# Designing a minibinder against a PadR family transcriptional regulator

The binder covered a patch of a PadR family transcriptional regulator made up of helical faces, nearby strands and a glycine-rich loop, with a mixture of aromatic and charged side chains. The starting design was a 74-residue minibinder that met this surface mainly through helix 1, the following loop and helix 3.

Target sequence: MSQNKITSDLLRGHTDTMILRLLSEADRYGYEIVKMIAERSGGEYELKEATMYSSVRRLEAEGDIEWYWGDESQGGRRKYFRITEKGKATHASNKENWEYAKRVLENLL

Starting binder: HNLGRPLTEFEKDLLHLAYMRFPGEVPGGISDEEAFEILQKDEEKAREVREILREYAKENGKEKEFEEFLRAFQ

Predicted complex (target, then binder):
Amino acid sequence: MSQNKITSDLLRGHTDTMILRLLSEADRYGYEIVKMIAERSGGEYELKEATMYSSVRRLEAEGDIEWYWGDESQGGRRKYFRITEKGKATHASNKENWEYAKRVLENLL
Amino acid sequence: HNLGRPLTEFEKDLLHLAYMRFPGEVPGGISDEEAFEILQKDEEKAREVREILREYAKENGKEKEFEEFLRAFQ
């Protein structure tokens, strides 16, 4: 299978932060998260559904997000994810760590 | 069809992932197992779901468990 030019290995460890950012803006359902990442990257990065789900399960286990069923509609159900206060702190910490790592790595790459 | 035993945490994750791909295609107010069975009735959607689930199983080193799970719903 062909990989995107941005490999998953390159972005390893950043999936959680990307999801937390999107959830800090609004509650969202899982497929919406996948679509938004593709849109915001201009099509340069495509998050696989399996990888997204692994991330939300990890974030839920850590207390960074929670979920609830959306309003029932004809013929459908949607699991919405919501960032917690702990999740907001995690996002801020991860972003600070990335900014630091970016400064360090720019002199080494 | 039930597996004849409680679902593992991995199997519960498979069910949840399966219907997240097609929101609005499955009625609310039913069990996750029932929702999965409904998705399996549409051959094209069932194929897409199984591919996504297989990827998830590979990421977790649980391919054998996934194949056993699929047989219970065929």

However plausible they look, all structures and binding effects here were computed, not measured. Each trial modified the parent sequence, meaning the best design up to that point, and changed positions always belong to the binder.

## Trial 1

Changing R to D at position 21, V to H at 26, D to Y at 32 and E to M at 55 greatly reduced predicted binding. Binder R21, D32 and E55 had formed salt bridges with target E49, R77 and K48, respectively. The variant could not be placed reliably. Removing those charge pairs and putting an acid near target E49 probably hurt, though no change was isolated.

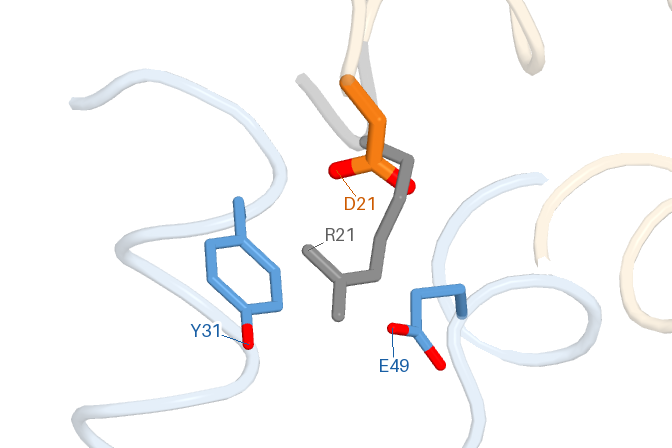
R to D at position 21, overlaid on the parent pose, with the old side chain gray, the new one orange and target Y31 and E49 blue. Throughout, dashed lines are the polar contacts of just the one model drawn; the text counts only contacts that most of the models share.

## Trial 2

Predicted binding was reduced by P to Q at position 27 with E to D at 55. Binder P27 had only grazed target G75 and R77, while E55 paired with target K48. No dependable pose emerged, but a looser loop or a shorter acid could have contributed.

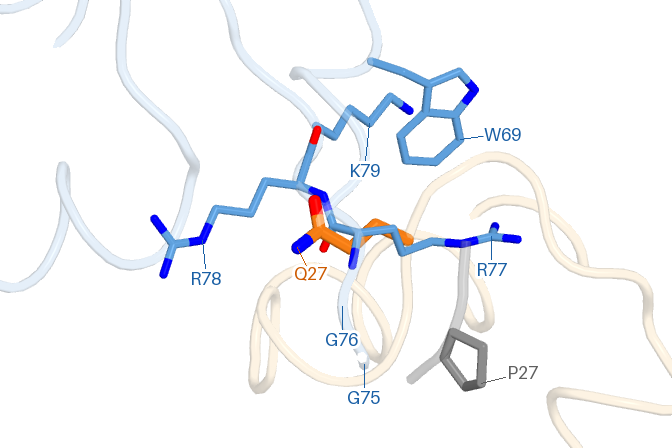
P to Q at position 27, overlaid on the parent pose near target W69 and G75 through K79.

## Trial 3

On its own, P to V at position 27 sharply reduced predicted binding and left the docking uncertain. Since the proline had made so little contact, its value probably lay in restraining the loop backbone.

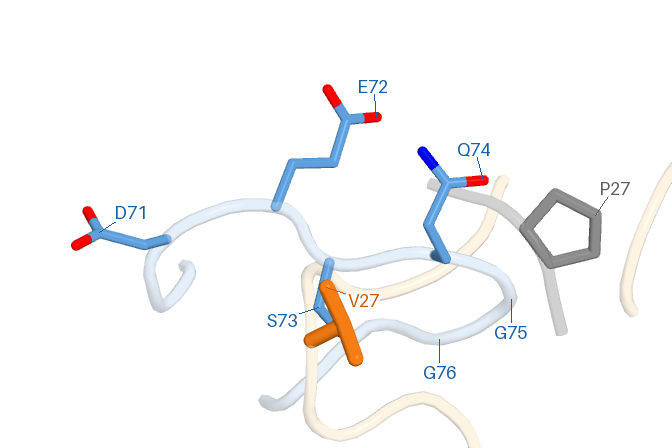
P to V at position 27, overlaid on the parent pose near target D71 through G76.

## Trial 4

With D to Y at position 13 and G to Q at 24, predicted binding was reduced. Binder D13 had hydrogen-bonded to target Y53 and formed a salt bridge with R57, while binder G24 skimmed the target loop. Tyrosine cannot supply that charge, although without a trustworthy pose the cause remained open.

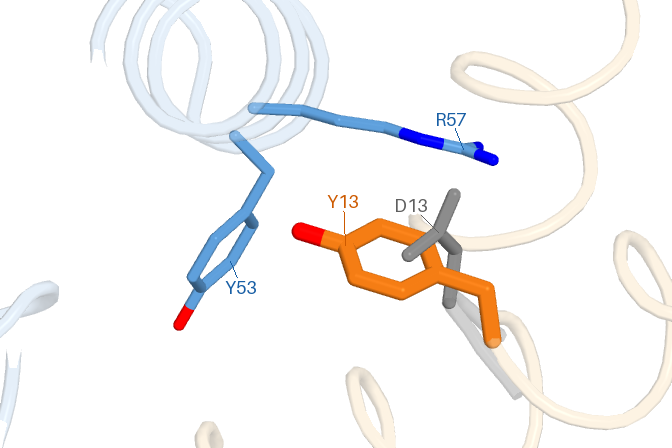
D to Y at position 13 beside target Y53 and R57.

## Trial 5

Changing V to A at position 26 reduced predicted binding and gave no reliable placement. Binder V26 had made a backbone hydrogen bond with target R77. Alanine has the same backbone groups, so the larger side chain may have helped position them.

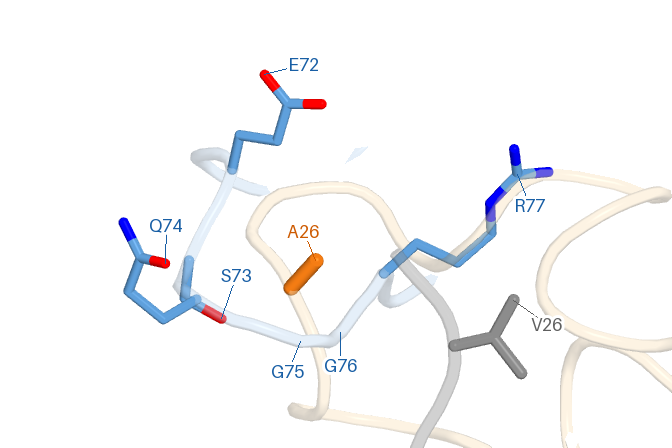
V to A at position 26, overlaid on the parent pose near target E72 through R77.

## Trial 6

Together, L to V at position 17, Y to A at 19, G to S at 24 and D to Q at 32 reduced predicted binding. Position 17 kept target Y53 but lost E49, position 19 lost target W69 and R77, and position 32 lost its salt bridge. The binder also shifted, separating its D13 from target Y53. The smaller helix 1 side chains plausibly left this face underpacked.

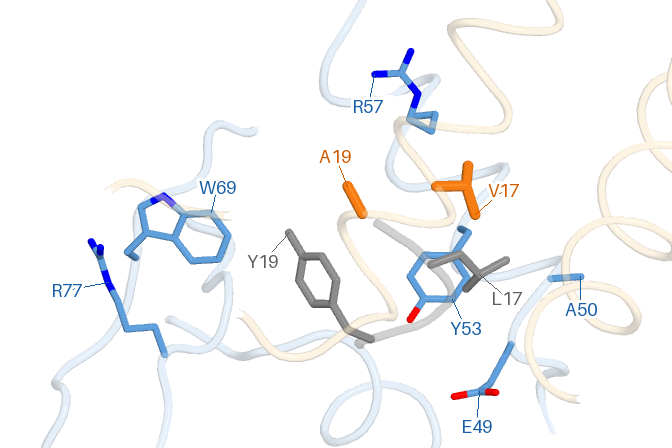
L to V at position 17 and Y to A at 19, with target E49, Y53, W69 and R77.

## Trial 7

Changing E to L at position 59 improved predicted binding, and the change was carried forward. Glutamate had hydrogen-bonded to target T51 and S54, whereas leucine kept only the packing against A50. A nonpolar neighbor may have suited that alanine, but the contacts alone did not explain the gain.

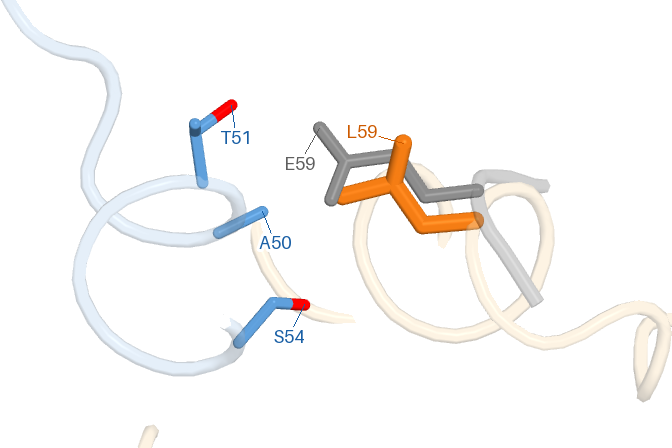
E to L at position 59 beside target A50, T51 and S54.

## Trial 8

After P to T at position 27, predicted binding was reduced. Neither residue made much contact, yet binder H16 lost its hydrogen bond to target K79 and binder R21 lost its hold on target Y31. This again suggested an indirect, structural role for the proline.

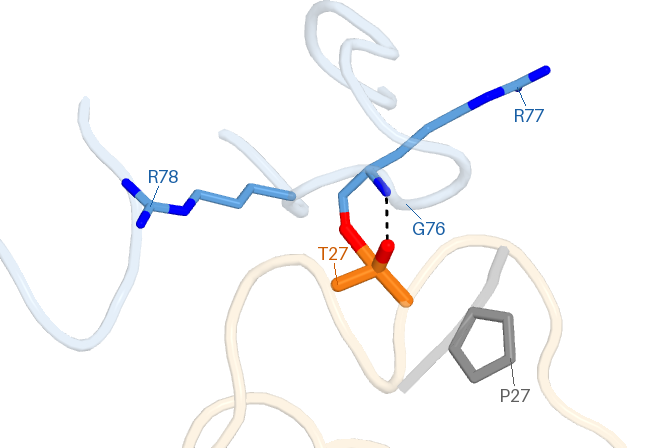
P to T at position 27 near target G76, R77 and R78, with the old binder overlaid on the new pose.

## Trial 9

Pairing V to F at position 26 with G to P at 28 improved predicted binding, and both entered the parent sequence. The old residues had by now only brushed the target loop. Binder F26 lay against target R77 and hydrogen-bonded to its backbone, P28 rested on target E72, and binder G24 also gained a backbone bond to R77. Better loop pairing apparently outweighed losses at binder D13 and H16, though neither change was tested alone.

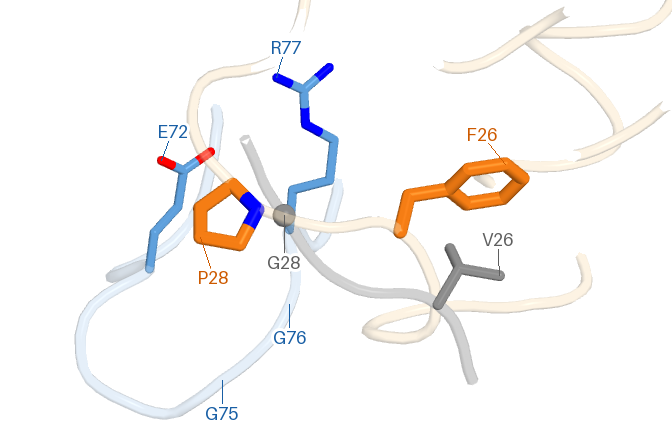
V to F at position 26 and G to P at 28, with target E72, G75, G76 and R77.

## Trial 10

Combining D to K at position 13, M to L at 20, G to N at 24 and F to Y at 26 strongly reduced predicted binding. No credible pose remained. Lysine put a positive charge where aspartate had paired with target R57, a likely liability, but the changes to the loop that held target R77 could also have mattered.

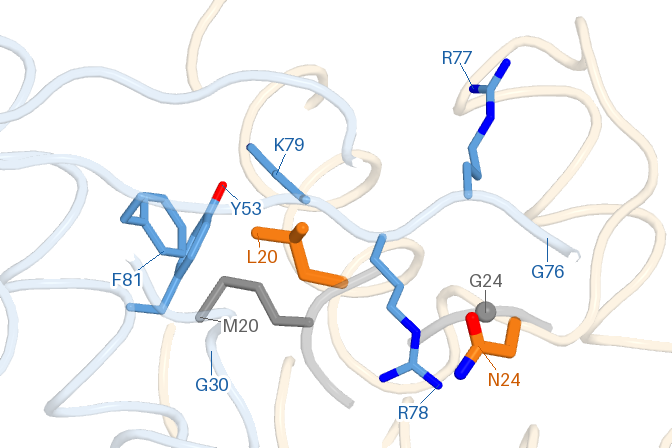
M to L at position 20 and G to N at 24, overlaid on the parent pose near target Y53, R77 and F81.

## Trial 11

P to L at position 23 plus I to W at 52 left predicted binding greatly reduced and the pose unresolved. Binder P23 had nestled against target Y29, Y31 and R78, and I52 against target E49 and A50. Either larger replacement might have crowded its site.

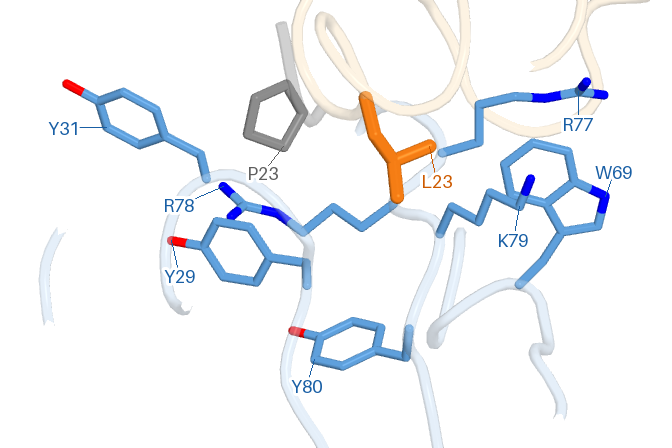
P to L at position 23, overlaid on the parent pose near target Y29, Y31 and R78.

## Trial 12

Changing H to N at position 16, G to A at 29, I to V at 30 and L to R at 59 reduced predicted binding severely. The contacts offered little explanation: binder N16 and R59 gained hydrogen bonds to target K79 and T51, V30 kept the backbone bond to target R77, and position 29 lost only glancing contacts.

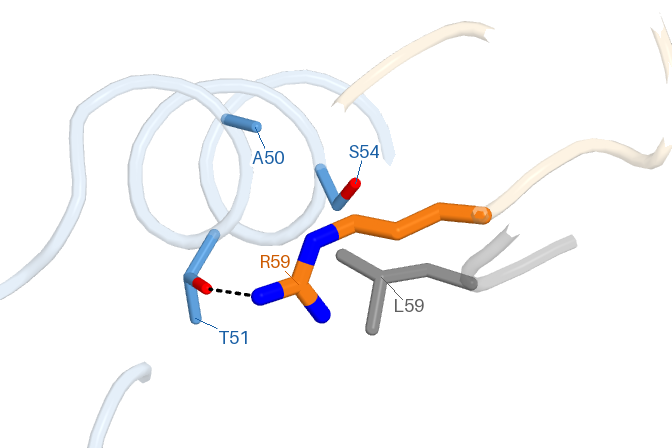
L to R at position 59 beside target A50, T51 and S54.

## Trial 13

With D to T at position 13 and F to M at 26, predicted binding was reduced. Methionine preserved the contacts with target R77. Threonine still touched target Y53 but lost the hydrogen bond to it and the salt bridge to R57, making position 13 the likelier cause.

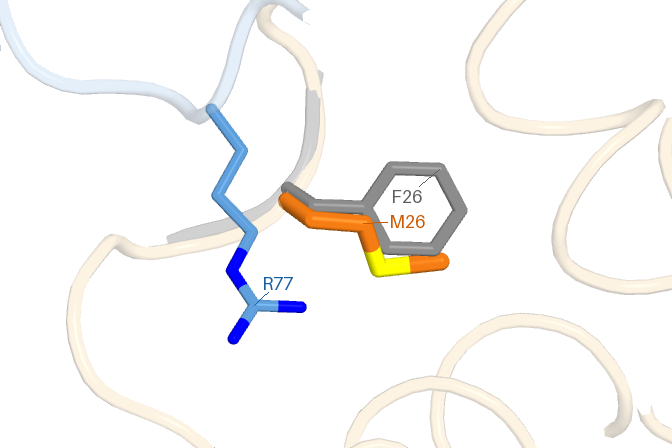
F to M at position 26 beside target R77.

## Trial 14

E to L at position 25 and F to L at 26 reduced predicted binding. Position 25 made no lasting contact either way. Binder L26 merely grazed target R77, and the backbone bonds from positions 26 and 30 to that arginine disappeared, suggesting a less well seated loop.

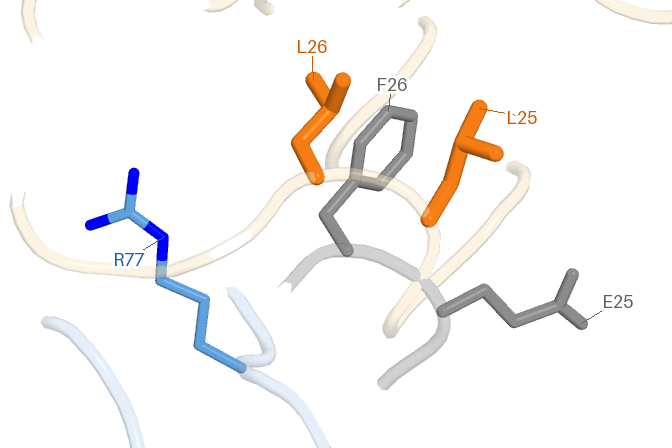
E to L at position 25 and F to L at 26, with target R77.

## Trial 15

The single change I to F at position 52 greatly reduced predicted binding. Isoleucine had sat against target E49 and A50, whereas the ring met E49 and Y53. The binder shifted, and its M20 lost contact with target M52 and Y53. The extra bulk seemed to pry helix 1 out of position.

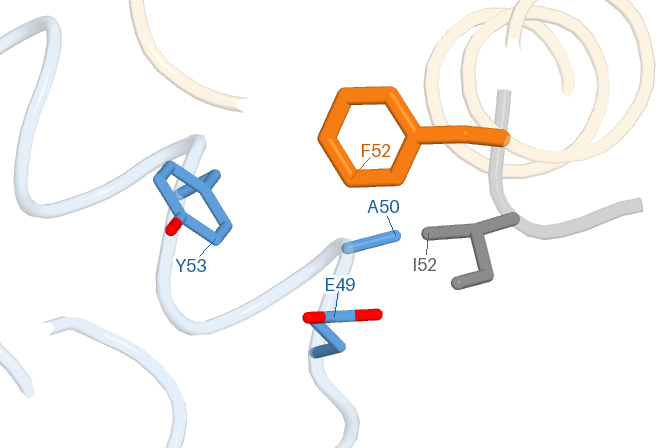
I to F at position 52 beside target E49, A50 and Y53.

## Trial 16

Together, H to G at position 16, M to L at 20, E to Y at 25 and L to E at 59 improved predicted binding, giving a new parent sequence. Binder L20 retained the packing on target M52, Y53 and F81 and the backbone bond to Y31. Binder E59, reversing trial 7, regained its hydrogen bond to target T51. G16 and Y25 made only faint contact, and binder Y19 and F26 stopped packing against target R77. No single change could be credited, and the contacts did not clearly explain the gain.

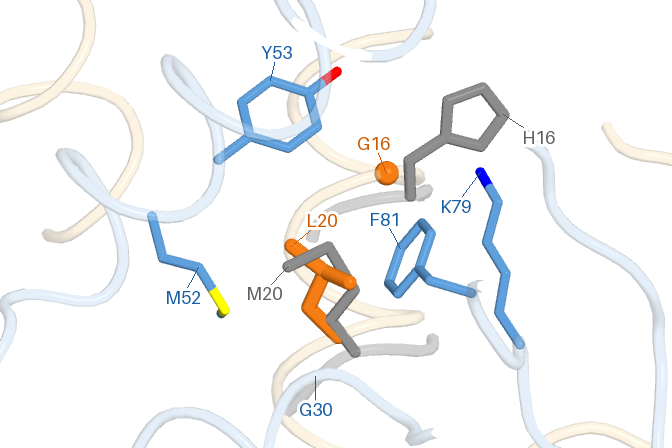
M to L at position 20 and H to G at 16, with target M52, Y53, K79 and F81.

## Trial 17

After T to S at position 8 and D to E at 13, predicted binding was sharply reduced. Position 8 stayed off the interface, and binder E13 kept aspartate's interactions with target Y53 and R57. The contacts therefore did not account for the drop.

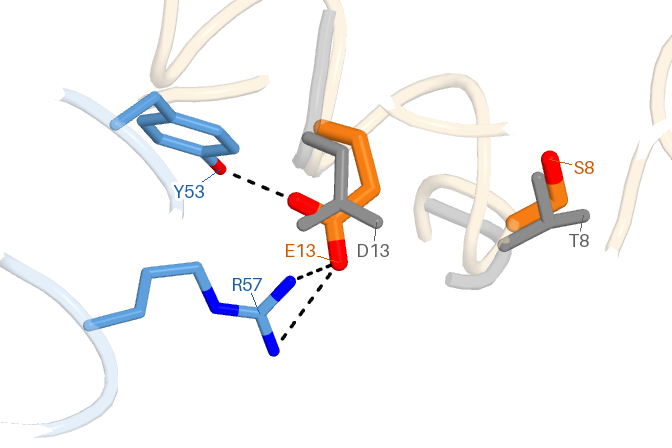
D to E at position 13 and T to S at 8, with target Y53 and R57.

## Trial 18

Changing D to N at position 13, L to I at 20, R to K at 21 and P to N at 23 greatly reduced predicted binding. The variant had no convincing pose. Every changed residue had touched the target, so losing the charge facing target R57 or reshaping the packing near Y29, Y53 and F81 were both plausible causes.

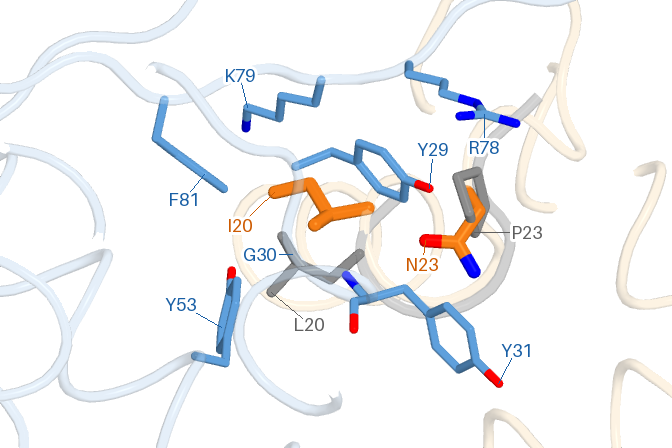
L to I at position 20 and P to N at 23, overlaid on the parent pose near target Y29, Y31, Y53 and F81.

## Trial 19

With L to N at position 20 and G to F at 24, predicted binding was heavily reduced and the placement uncertain. Polar asparagine probably suited target M52, Y53 and F81 poorly, while phenylalanine may have distorted the backbone that had bonded to target R77.

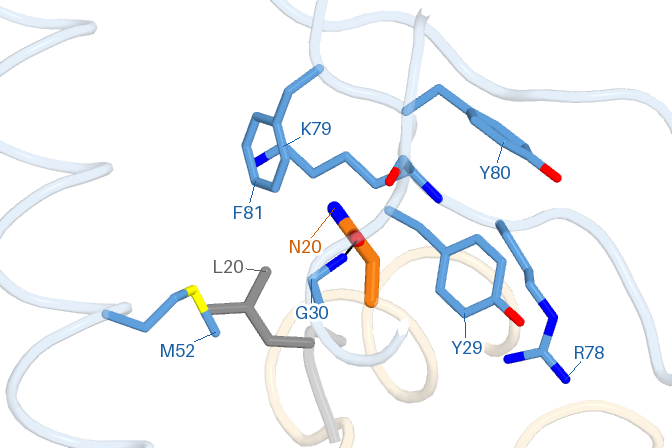
L to N at position 20, overlaid on the parent pose near target Y29, M52 and F81.

## The final design and what the target wants

The best design came from trial 16, with predicted binding greatly improved over the start. It carried G16, L20, Y25, F26 and P28, with position 59 back at glutamate.

Final binder: HNLGRPLTEFEKDLLGLAYLRFPGYFPPGISDEEAFEILQKDEEKAREVREILREYAKENGKEKEFEEFLRAFQ

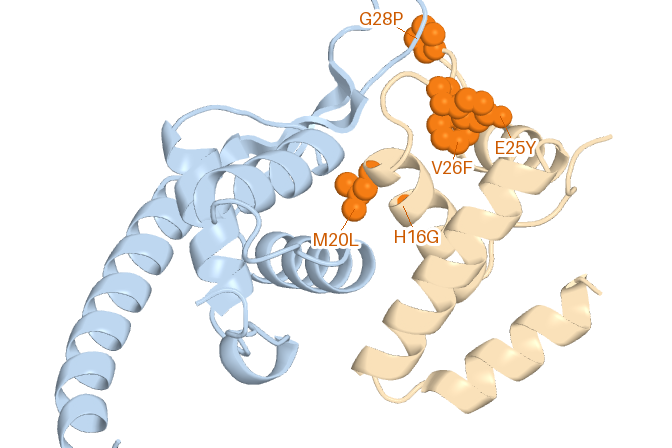
The final complex, with the target pale blue, the binder pale orange and side chains that differ from the start as orange spheres.

On binder helix 1, the predictions favored aspartate at 13 facing target Y53 and R57, with nonpolar residues at 17 and 20 covering target Y53 and, from 20, M52 and F81. The best design also kept Y19 against target W69 and R21 paired with target E49.

In the binder loop, they favored prolines at 23, 27 and 28, glycine at 24 and phenylalanine at 26, with the backbone at 24, 26 and 30 holding target R77. On helix 3, isoleucine at 52 fitted against target E49 and A50, Y56 covered target Y53 and S54, and N60 hydrogen-bonded to that serine. Position 59 accepted leucine or glutamate, depending on context.

The clearest things to avoid were replacing binder P27, shrinking position 26 to alanine and putting an aromatic ring at 52. Every replacement of binder D13 also came with reduced predicted binding, though always alongside other changes.